The target is a CBM39 domain-containing protein from Nyssorhynchus.

Target sequence: MKQFMVHVQPREPSGIMIWTRDSPLIEMFGIELYVGKHNHSQKEPIWDRQLMVNITSTVDGKFLIHDRDMIVEVGDTIRYRFLVLHKHTVSHSNYRRILVTDHLFFRPRNTKCFSECLVRDQAGYREEAARMKEILENKILQCVGSQGSELLFFPLEGATKLVSDAMHFIKYRLWQVEDLKPVINSVQTAYVAQNGVGVKMRTVIDKLKVLELGKGKINVVDYDNYMNVESPGEGEY

Starting binder sequence: SNDIELTFAELPPSLQEPTRELLRRYRPGADDDDDDDIEFYLEDFGDYKVVNALAKNVDGGDNDIDQYVLRIRKQ

The predicted pose of the binder on its target:
């Protein structure tokens, strides 16, 4: 069992990866994993998350188990063991215990976004529903750097000539949605473009608020996605 | 990939102090003991290095292991 280095890597905003390198000594790789957080009044974590999976195939030279939904946070404790099948014999490792620290998380090389998305404390939320809300809010904030810009686009299909004041146009569109009224002051600039009105928000978080809260209510798109989809393949080929 | 068990002294010098600090911070009694049956494993992924330290569980039964993970990015 010591010949197999097993990597346990939580991911942000969610998920956990467990993997080992491919080996002719592994016909099946399995994991038995528990995650919990200490309560001061108890000597063991409350094991409220678990994963038990066996796999027989590899991806890119690894036996890789990826749970996309499990939430793991710094300060959690992981207890796991793995199993290996070889020539009709199943072998189990000893249980291993890991305290989750920032070192454990798998992070892409560009972690500046992730660091900037970090956040916050709980404030008055005490029940499990409140904890889940905070986790979801943190996930949203953690996606900020992956967008790369503060730009939105409001398509207008041929009506662009009717816009005489881009800033007023955008503020009025945001005003029409009650949940977006608080972000009106976060509009930094607006400009009339060929097929709509471009907008720069003061922060990427404010852009994401407009996209999520405006969904199904106003015709707005992420400028980065709009440009990437329309430009490359259309021209004069 | 480096799956070779190392002693603390066999770790690259640049990883020794970060590893010592990790153990001092998170392993109970690390300052007091003596007995360093801690197995170290170093793996180099190009962009970063990972040290795994495996030690006998301080609270546990005979078979349980405490694992400590240090990840350090290359400059």
């Amino acid at each position: 069992m010591k010949q197999f280095m097993v990597h346990v890597q939580p991911r942000e905003p969610s998920g956990i990866m467990i993997w080992t390198r491919d080996s002719p000594l592994i016909e099946m790789f399995g994991i038995e994993l528990y995650v919990g957080k200490h309560n001061h009044s108890q000597k063991e974590p409350i094991w409220d998350r678990q994963l038990m999976v066996n796999i027989t195939s590899t991806v890119d030279g690894k036996f890789l188990i990826h749970d996309r939904d499990m939430i793991v946070e710094v300060g959690d404790t992981i207890r796991y063991r793995f199993l290996v099948l070889h020539k009709h014999t199943v072998s189990h490792s000893n249980y291993r215990r890991i305290l989750v620290t920032d070192h454990l998380f798998f992070r892409p090389r560009n972690t500046k976004c992730f660091s900037e998305c970090l956040v916050r404390d709980q404030a008055g939320y005490r029940e499990e529903a409140a904890r889940m809300k905070e986790i979801l809010e943190n996930k949203i904030l953690q996606c900020v750097g992956s967008q790369g810009s503060e730009l939105l686009f409001f398509p207008l299909e041929g009506a662009t000539k009717l816009v005489s004041d881009a800033m007023h146009f955008i503020k009025y569109r945001l005003w029409q949605v009650e949940d977006l009224k608080p972000v009106i002051n976060s509009v930094q600039t607006a400009y009339v473009a060929q097929n709509g009105v471009g907008v720069k928000m003061r922060t990427v978080i404010d852009k994401l608020k407009v996209l999520e809260l405006g969904k199904g209510k106003i015709n707005v798109v992420d400028y980065d996605n709009y440009m990437n989809v329309e430009s490359p393949g259309e021209g004069e080929y | 990939s480096n799956d070779i068990e190392l002693t603390f002294a066999e770790l690259p010098p640049s990883l020794q102090e970060p590893t010592r600090e990790l153990l001092r911070r998170y392993r109970p009694g690390a300052d007091d003991d003596d007995d360093d049956d801690i197995e170290f494993y170093l793996e180099d992924f190009g962009d970063y290095k990972v040290v795994n330290a495996l030690a006998k569980n301080v609270d546990g039964g005979d078979n349980d292991i405490d694992q400590y993970v240090l990840r350090i990015r290359k400059q």

Every structure described here, and every gain, loss or lack of change, is a computational estimate rather than a measurement.

The first variant introduces D3E and L54I into the starting binder, the initial baseline. D3, in a loop, only grazes target M5, and L54, in the third strand, grazes target R96. The pair is predicted to weaken binding greatly, and no reliable complex emerges. Such marginal contacts do not explain so large a loss from two conservative mutations.

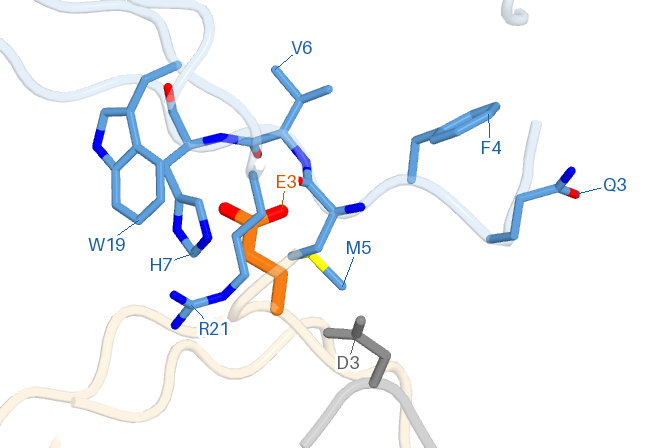
D3E beside target Q3, M5 and R21, with the old side chain in gray, the new one in orange and target residues in blue. Only one of the repeated predictions is pictured each time, with dashes for its possible hydrogen bonds; only those that persist from model to model count as bonds in the text.

I65E and R71F both alter the binder's fourth strand. I65 pairs its backbone with target Y95 and R97 and leans on R96, while R71 lies against target H103 and shares a backbone hydrogen bond with it. The calculation disfavors this variant. Yet E65 keeps the strand pairing and forms a salt bridge with R96, and F71 retains a backbone bond to H103 while reaching target Q9 and F106. These plausible contacts leave the loss unexplained.

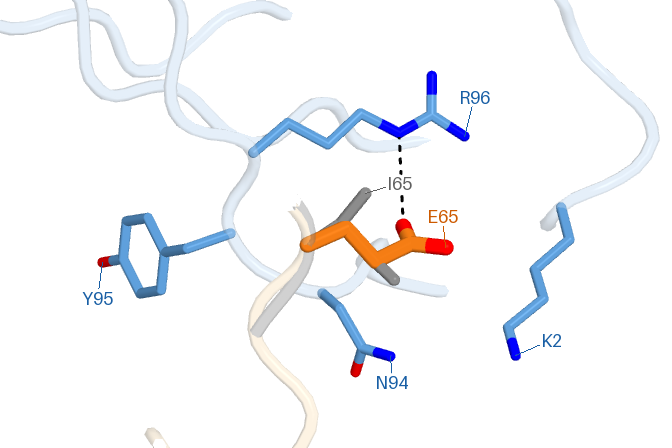
I65E near target Y95 and R96.

D64L and I65L change neighboring binder residues: D64, in a loop, forms a salt bridge with target R79, and I65 pairs with the target's backbone and touches R96. Predicted binding is essentially unchanged, and the baseline stays. L64 rests against target Y95 and R96, and L65 preserves the backbone pairing. New nonpolar contact may offset the lost salt bridge.

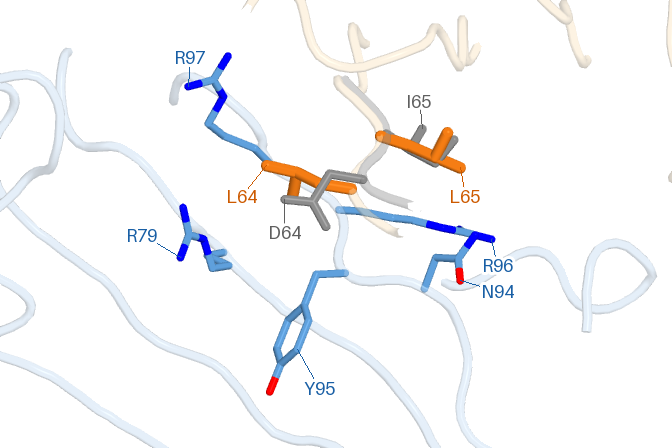
D64L and I65L among target R79, Y95, R96 and R97.

L22F, in the binder's first helix, is combined with L54F. The leucines make only slight contact with target H103 and R96, respectively. This variant is more likely to bind, by the model, and becomes the baseline. F22 now lies against H103 and F54 against R96, while binder D64 takes over from D59 in a salt bridge to target R97. Aromatic rings suit the flat faces of histidine and arginine and probably fill space the leucines left open, though their separate contributions are unknown.

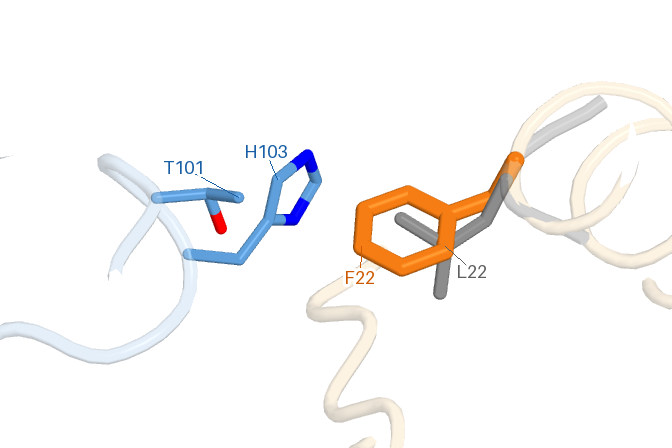
L22F near target T101 and H103.

Next come E5L and F22T. E5, in the binder's first strand, is in glancing contact with target K2, and F22 rests on target H103. The combination is computed to be strongly unfavorable, with no dependable binding arrangement. Small, polar threonine is probably a poor substitute for the ring beside H103, but losing the charge at position 5 may also matter.

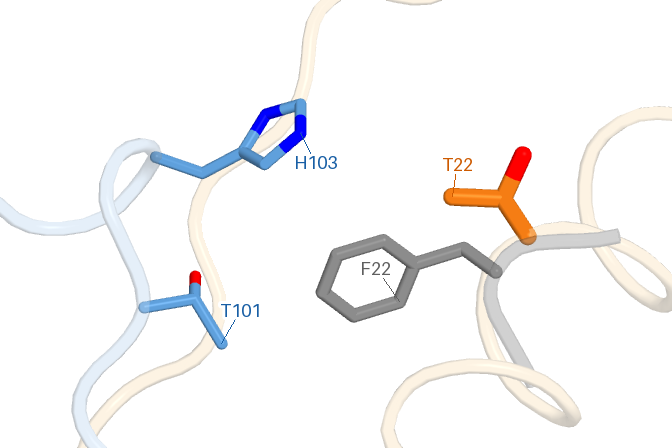
F22T overlaid beside target T101 and H103.

E43Y and D64E replace two acidic binder residues. E43, in the second strand, hydrogen-bonds to target H7 and forms a salt bridge with R21; D64 bridges target R79 and R97. The mutations are predicted to weaken binding, and the binder shifts position. E64 keeps its salt bridges, whereas Y43 makes only nonpolar contact with target M5 and H7. The lost polar links at 43 are a possible cause, though the longer side chain at 64 could contribute.

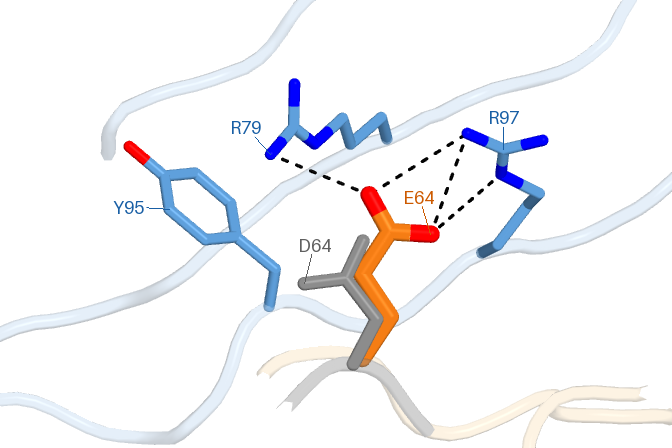
D64E with target R79, Y95 and R97.

E43M is then tested with Q67W. Binder E43 engages target H7 and R21, and Q67, in the fourth strand, hydrogen-bonds to target Y80, touches I98 and pairs its backbone with R97. By the model, this variant is far less likely to bind, and its placement is uncertain. Methionine cannot form the salt bridge, and tryptophan may be too bulky for a site where glutamine makes a directed polar contact.

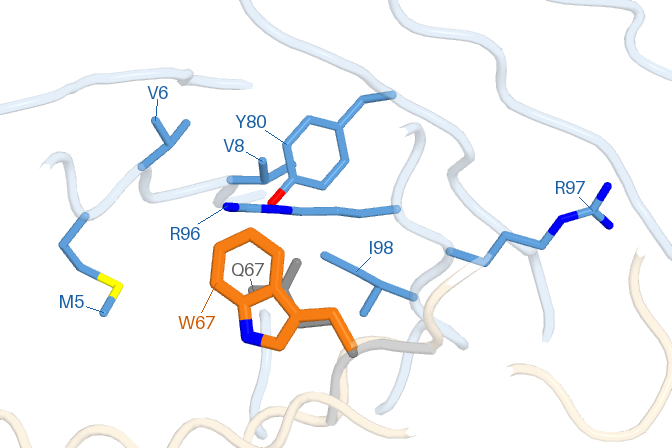
Q67W overlaid among target Y80, R97 and I98.

E39V removes a second-strand glutamate that forms a salt bridge with target K2, and R73K replaces a fourth-strand arginine close to the similarly charged target R109. The calculation is indifferent to the pair, so neither is kept. V39 and K73 make no persistent contact with the target. The K2 salt bridge may be dispensable, or its loss may be balanced by reduced repulsion near R109.

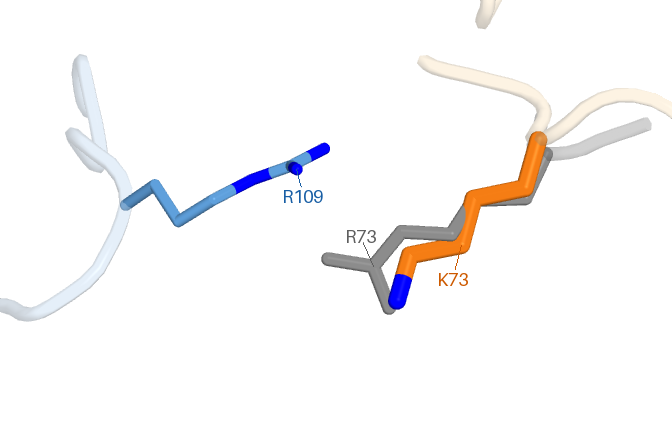
R73K near target R109.

F45I and R71V each introduce a smaller, branched side chain. Binder F45, in a loop, skims target H7 and R21; R71 contacts target H103, hydrogen-bonds to the backbone of F105 and sits near the positive charge of R107. The calculation strongly disfavors the variant and finds no convincing complex. Valine cannot make side-chain hydrogen bonds as arginine does, which may outweigh any relief of repulsion, although the missing ring at 45 could be as important.

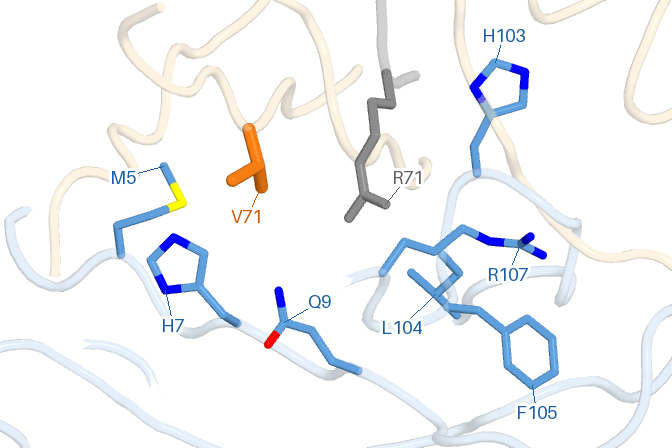
R71V overlaid near target H103, F105 and R107.

In the variant carrying F54E and V69T, the affected residues are binder F54, lying against target R96, and V69, in the fourth strand, lying against target L104. A large weakening of binding is predicted, and the binder cannot be placed reliably. Glutamate might seem a natural partner for arginine, but both mutations put polar groups into packed positions, where shedding water is probably costly.

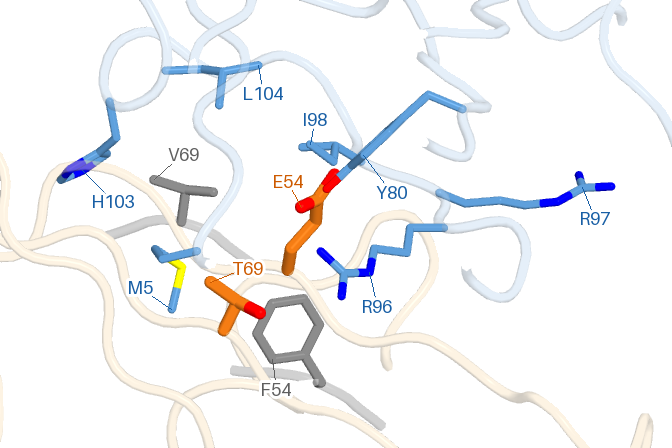
F54E and V69T overlaid near target R96 and L104.

D3P accompanies L70I. In this baseline, binder D3 only brushes target Q3, while L70, in the fourth strand, rests on target H103. The result is computed to be favorable, and both mutations enter the baseline. P3 settles against target M5, as do binder N52 and F54, and binder S1 gains a backbone hydrogen bond to target R21. I70 largely withdraws from H103. Proline may stiffen the loop and offer methionine a nonpolar partner, though isoleucine's preference for strands could also help.

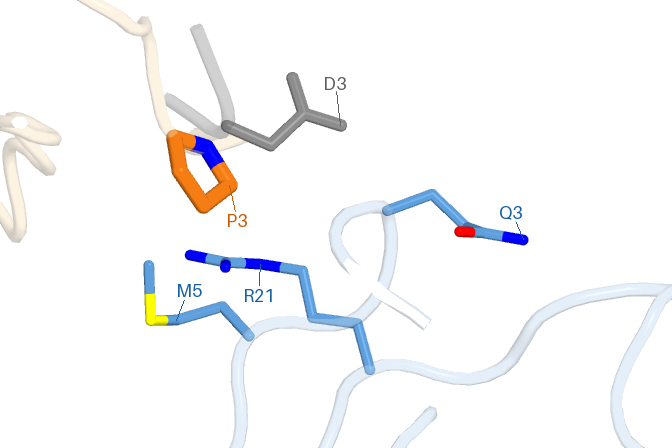
D3P with target Q3, M5 and R21.

E43R reverses the charge of the binder residue that engages target H7 and R21, and R71Y replaces the arginine bonded to target H103 and F105. This variant is much less likely to bind, by the model. The binder shifts, R43 sits close to the like charge of R21, and Y71 touches H103 without the former hydrogen bonds. Binder F22 also loses H103. Repulsion at 43 and the missing bonds at 71 plausibly combine to unsettle the interface.

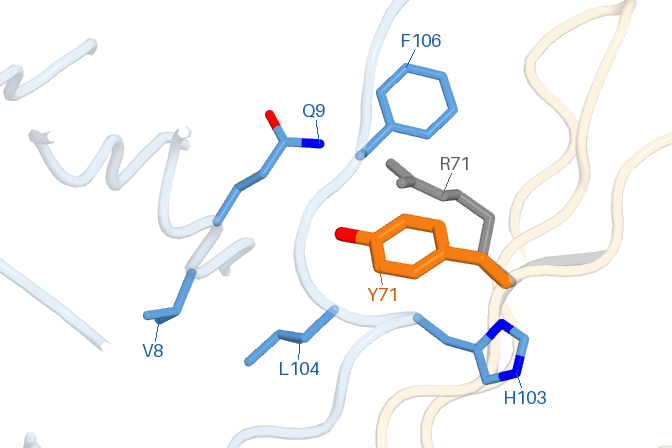
R71Y near target Q9, H103 and F106.

The same binder positions are next changed to E43A and R71H, again replacing the partners of target H7 and R21 and of H103 and F105. The pair is computed to be unfavorable. A43 hardly reaches H7, and H71 hydrogen-bonds to H103 but not to F105. Binder D47 loses its salt bridge to target R109, and N52 and F54 leave target M5. The shorter side chains may hold these parts of the interface less well.

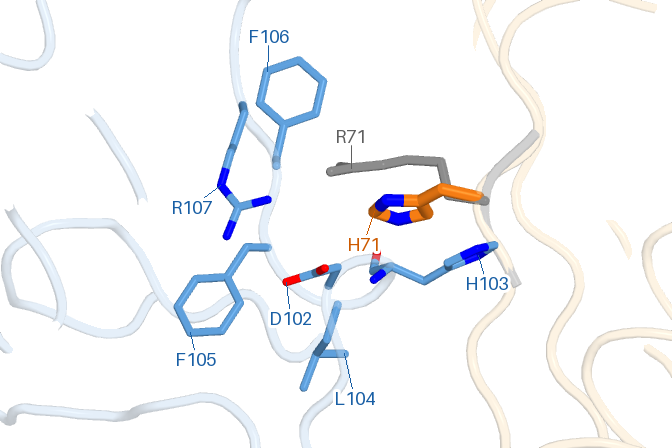
R71H beside target H103, F105 and R107.

E43A returns with I65V, altering the binder's link to target H7 and R21 and the residue whose backbone pairs with target Y95 and R97. No appreciable change in binding is predicted, and the baseline stands. V65 maintains the pairing, while A43 makes only faint contacts, and N52 and F54 again leave M5. The E43 salt bridge therefore appears inessential. This points toward R71H as the main liability in the preceding variant, unless I65V hides a cost, and suggests that other losses involving 43 reflect the incoming side chain or the accompanying mutation.

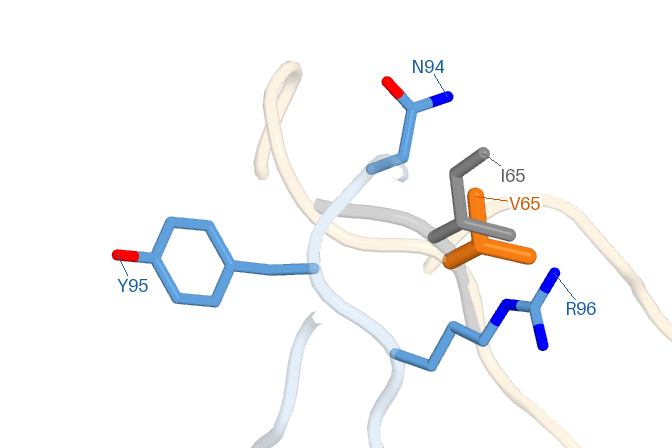
I65V alongside target N94, Y95 and R96.

F54K and I70H replace binder residues that, respectively, lie against target M5 and R96 and graze target H103. The variant is heavily disfavored by the calculation, which yields no trustworthy complex. Lysine would remove the aromatic surface and bring a positive charge near R96, a likely penalty, though histidine at 70 may share responsibility.

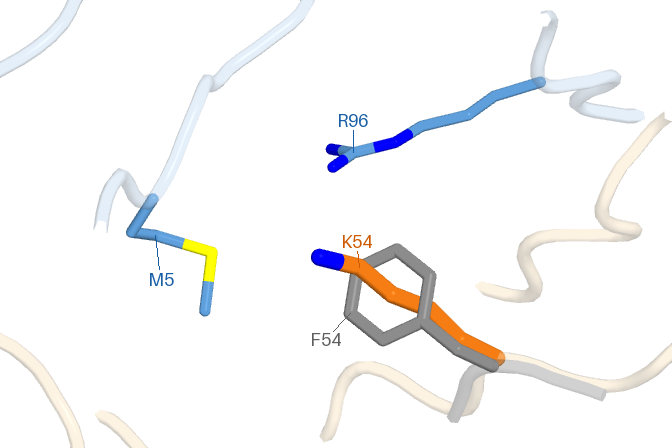
F54K overlaid near target M5 and R96.

The best design overall carries D3P, L22F, L54F and L70I. It is far more likely to bind than the starting design, by the model, and its interface is predicted with confidence.

Final binder sequence: SNPIELTFAELPPSLQEPTREFLRRYRPGADDDDDDDIEFYLEDFGDYKVVNAFAKNVDGGDNDIDQYVIRIRKQ

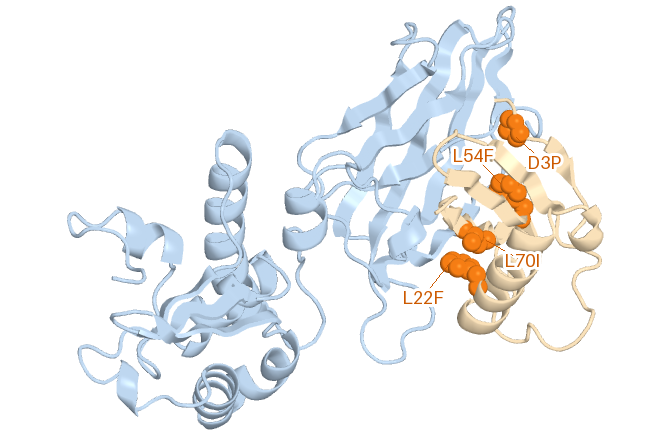
The final complex, with the target in pale blue, the binder in pale orange and the mutated side chains as orange spheres.

Against this target, the predictions favor a binder strand that pairs with target Y95 and R97 through the backbones of positions 65 and 67. Position 65 tolerates isoleucine, leucine or valine. Along that strand, the favored design keeps glutamine at 67 for target Y80, valine at 69 for L104, and arginine at 71 for H103 and F105. Around it, the calculations favor aromatic rings at 22 and 54, facing target H103 and R96, and a nonpolar cluster of binder P3, Y41 and F54 around target M5. Binder Y26 covers target L99 and T101, and F45 meets W19.

Acidic binder residues complement the target's basic side chains, but the salt bridges from 39, 43 and 64 can each be lost in a variant with little predicted effect. The predictions argue against charge at 54, small polar residues at 22 or 69, great bulk at 67, positive charge at 43 and replacement of R71. Because every variant changes two residues, these preferences remain inferences from pairs.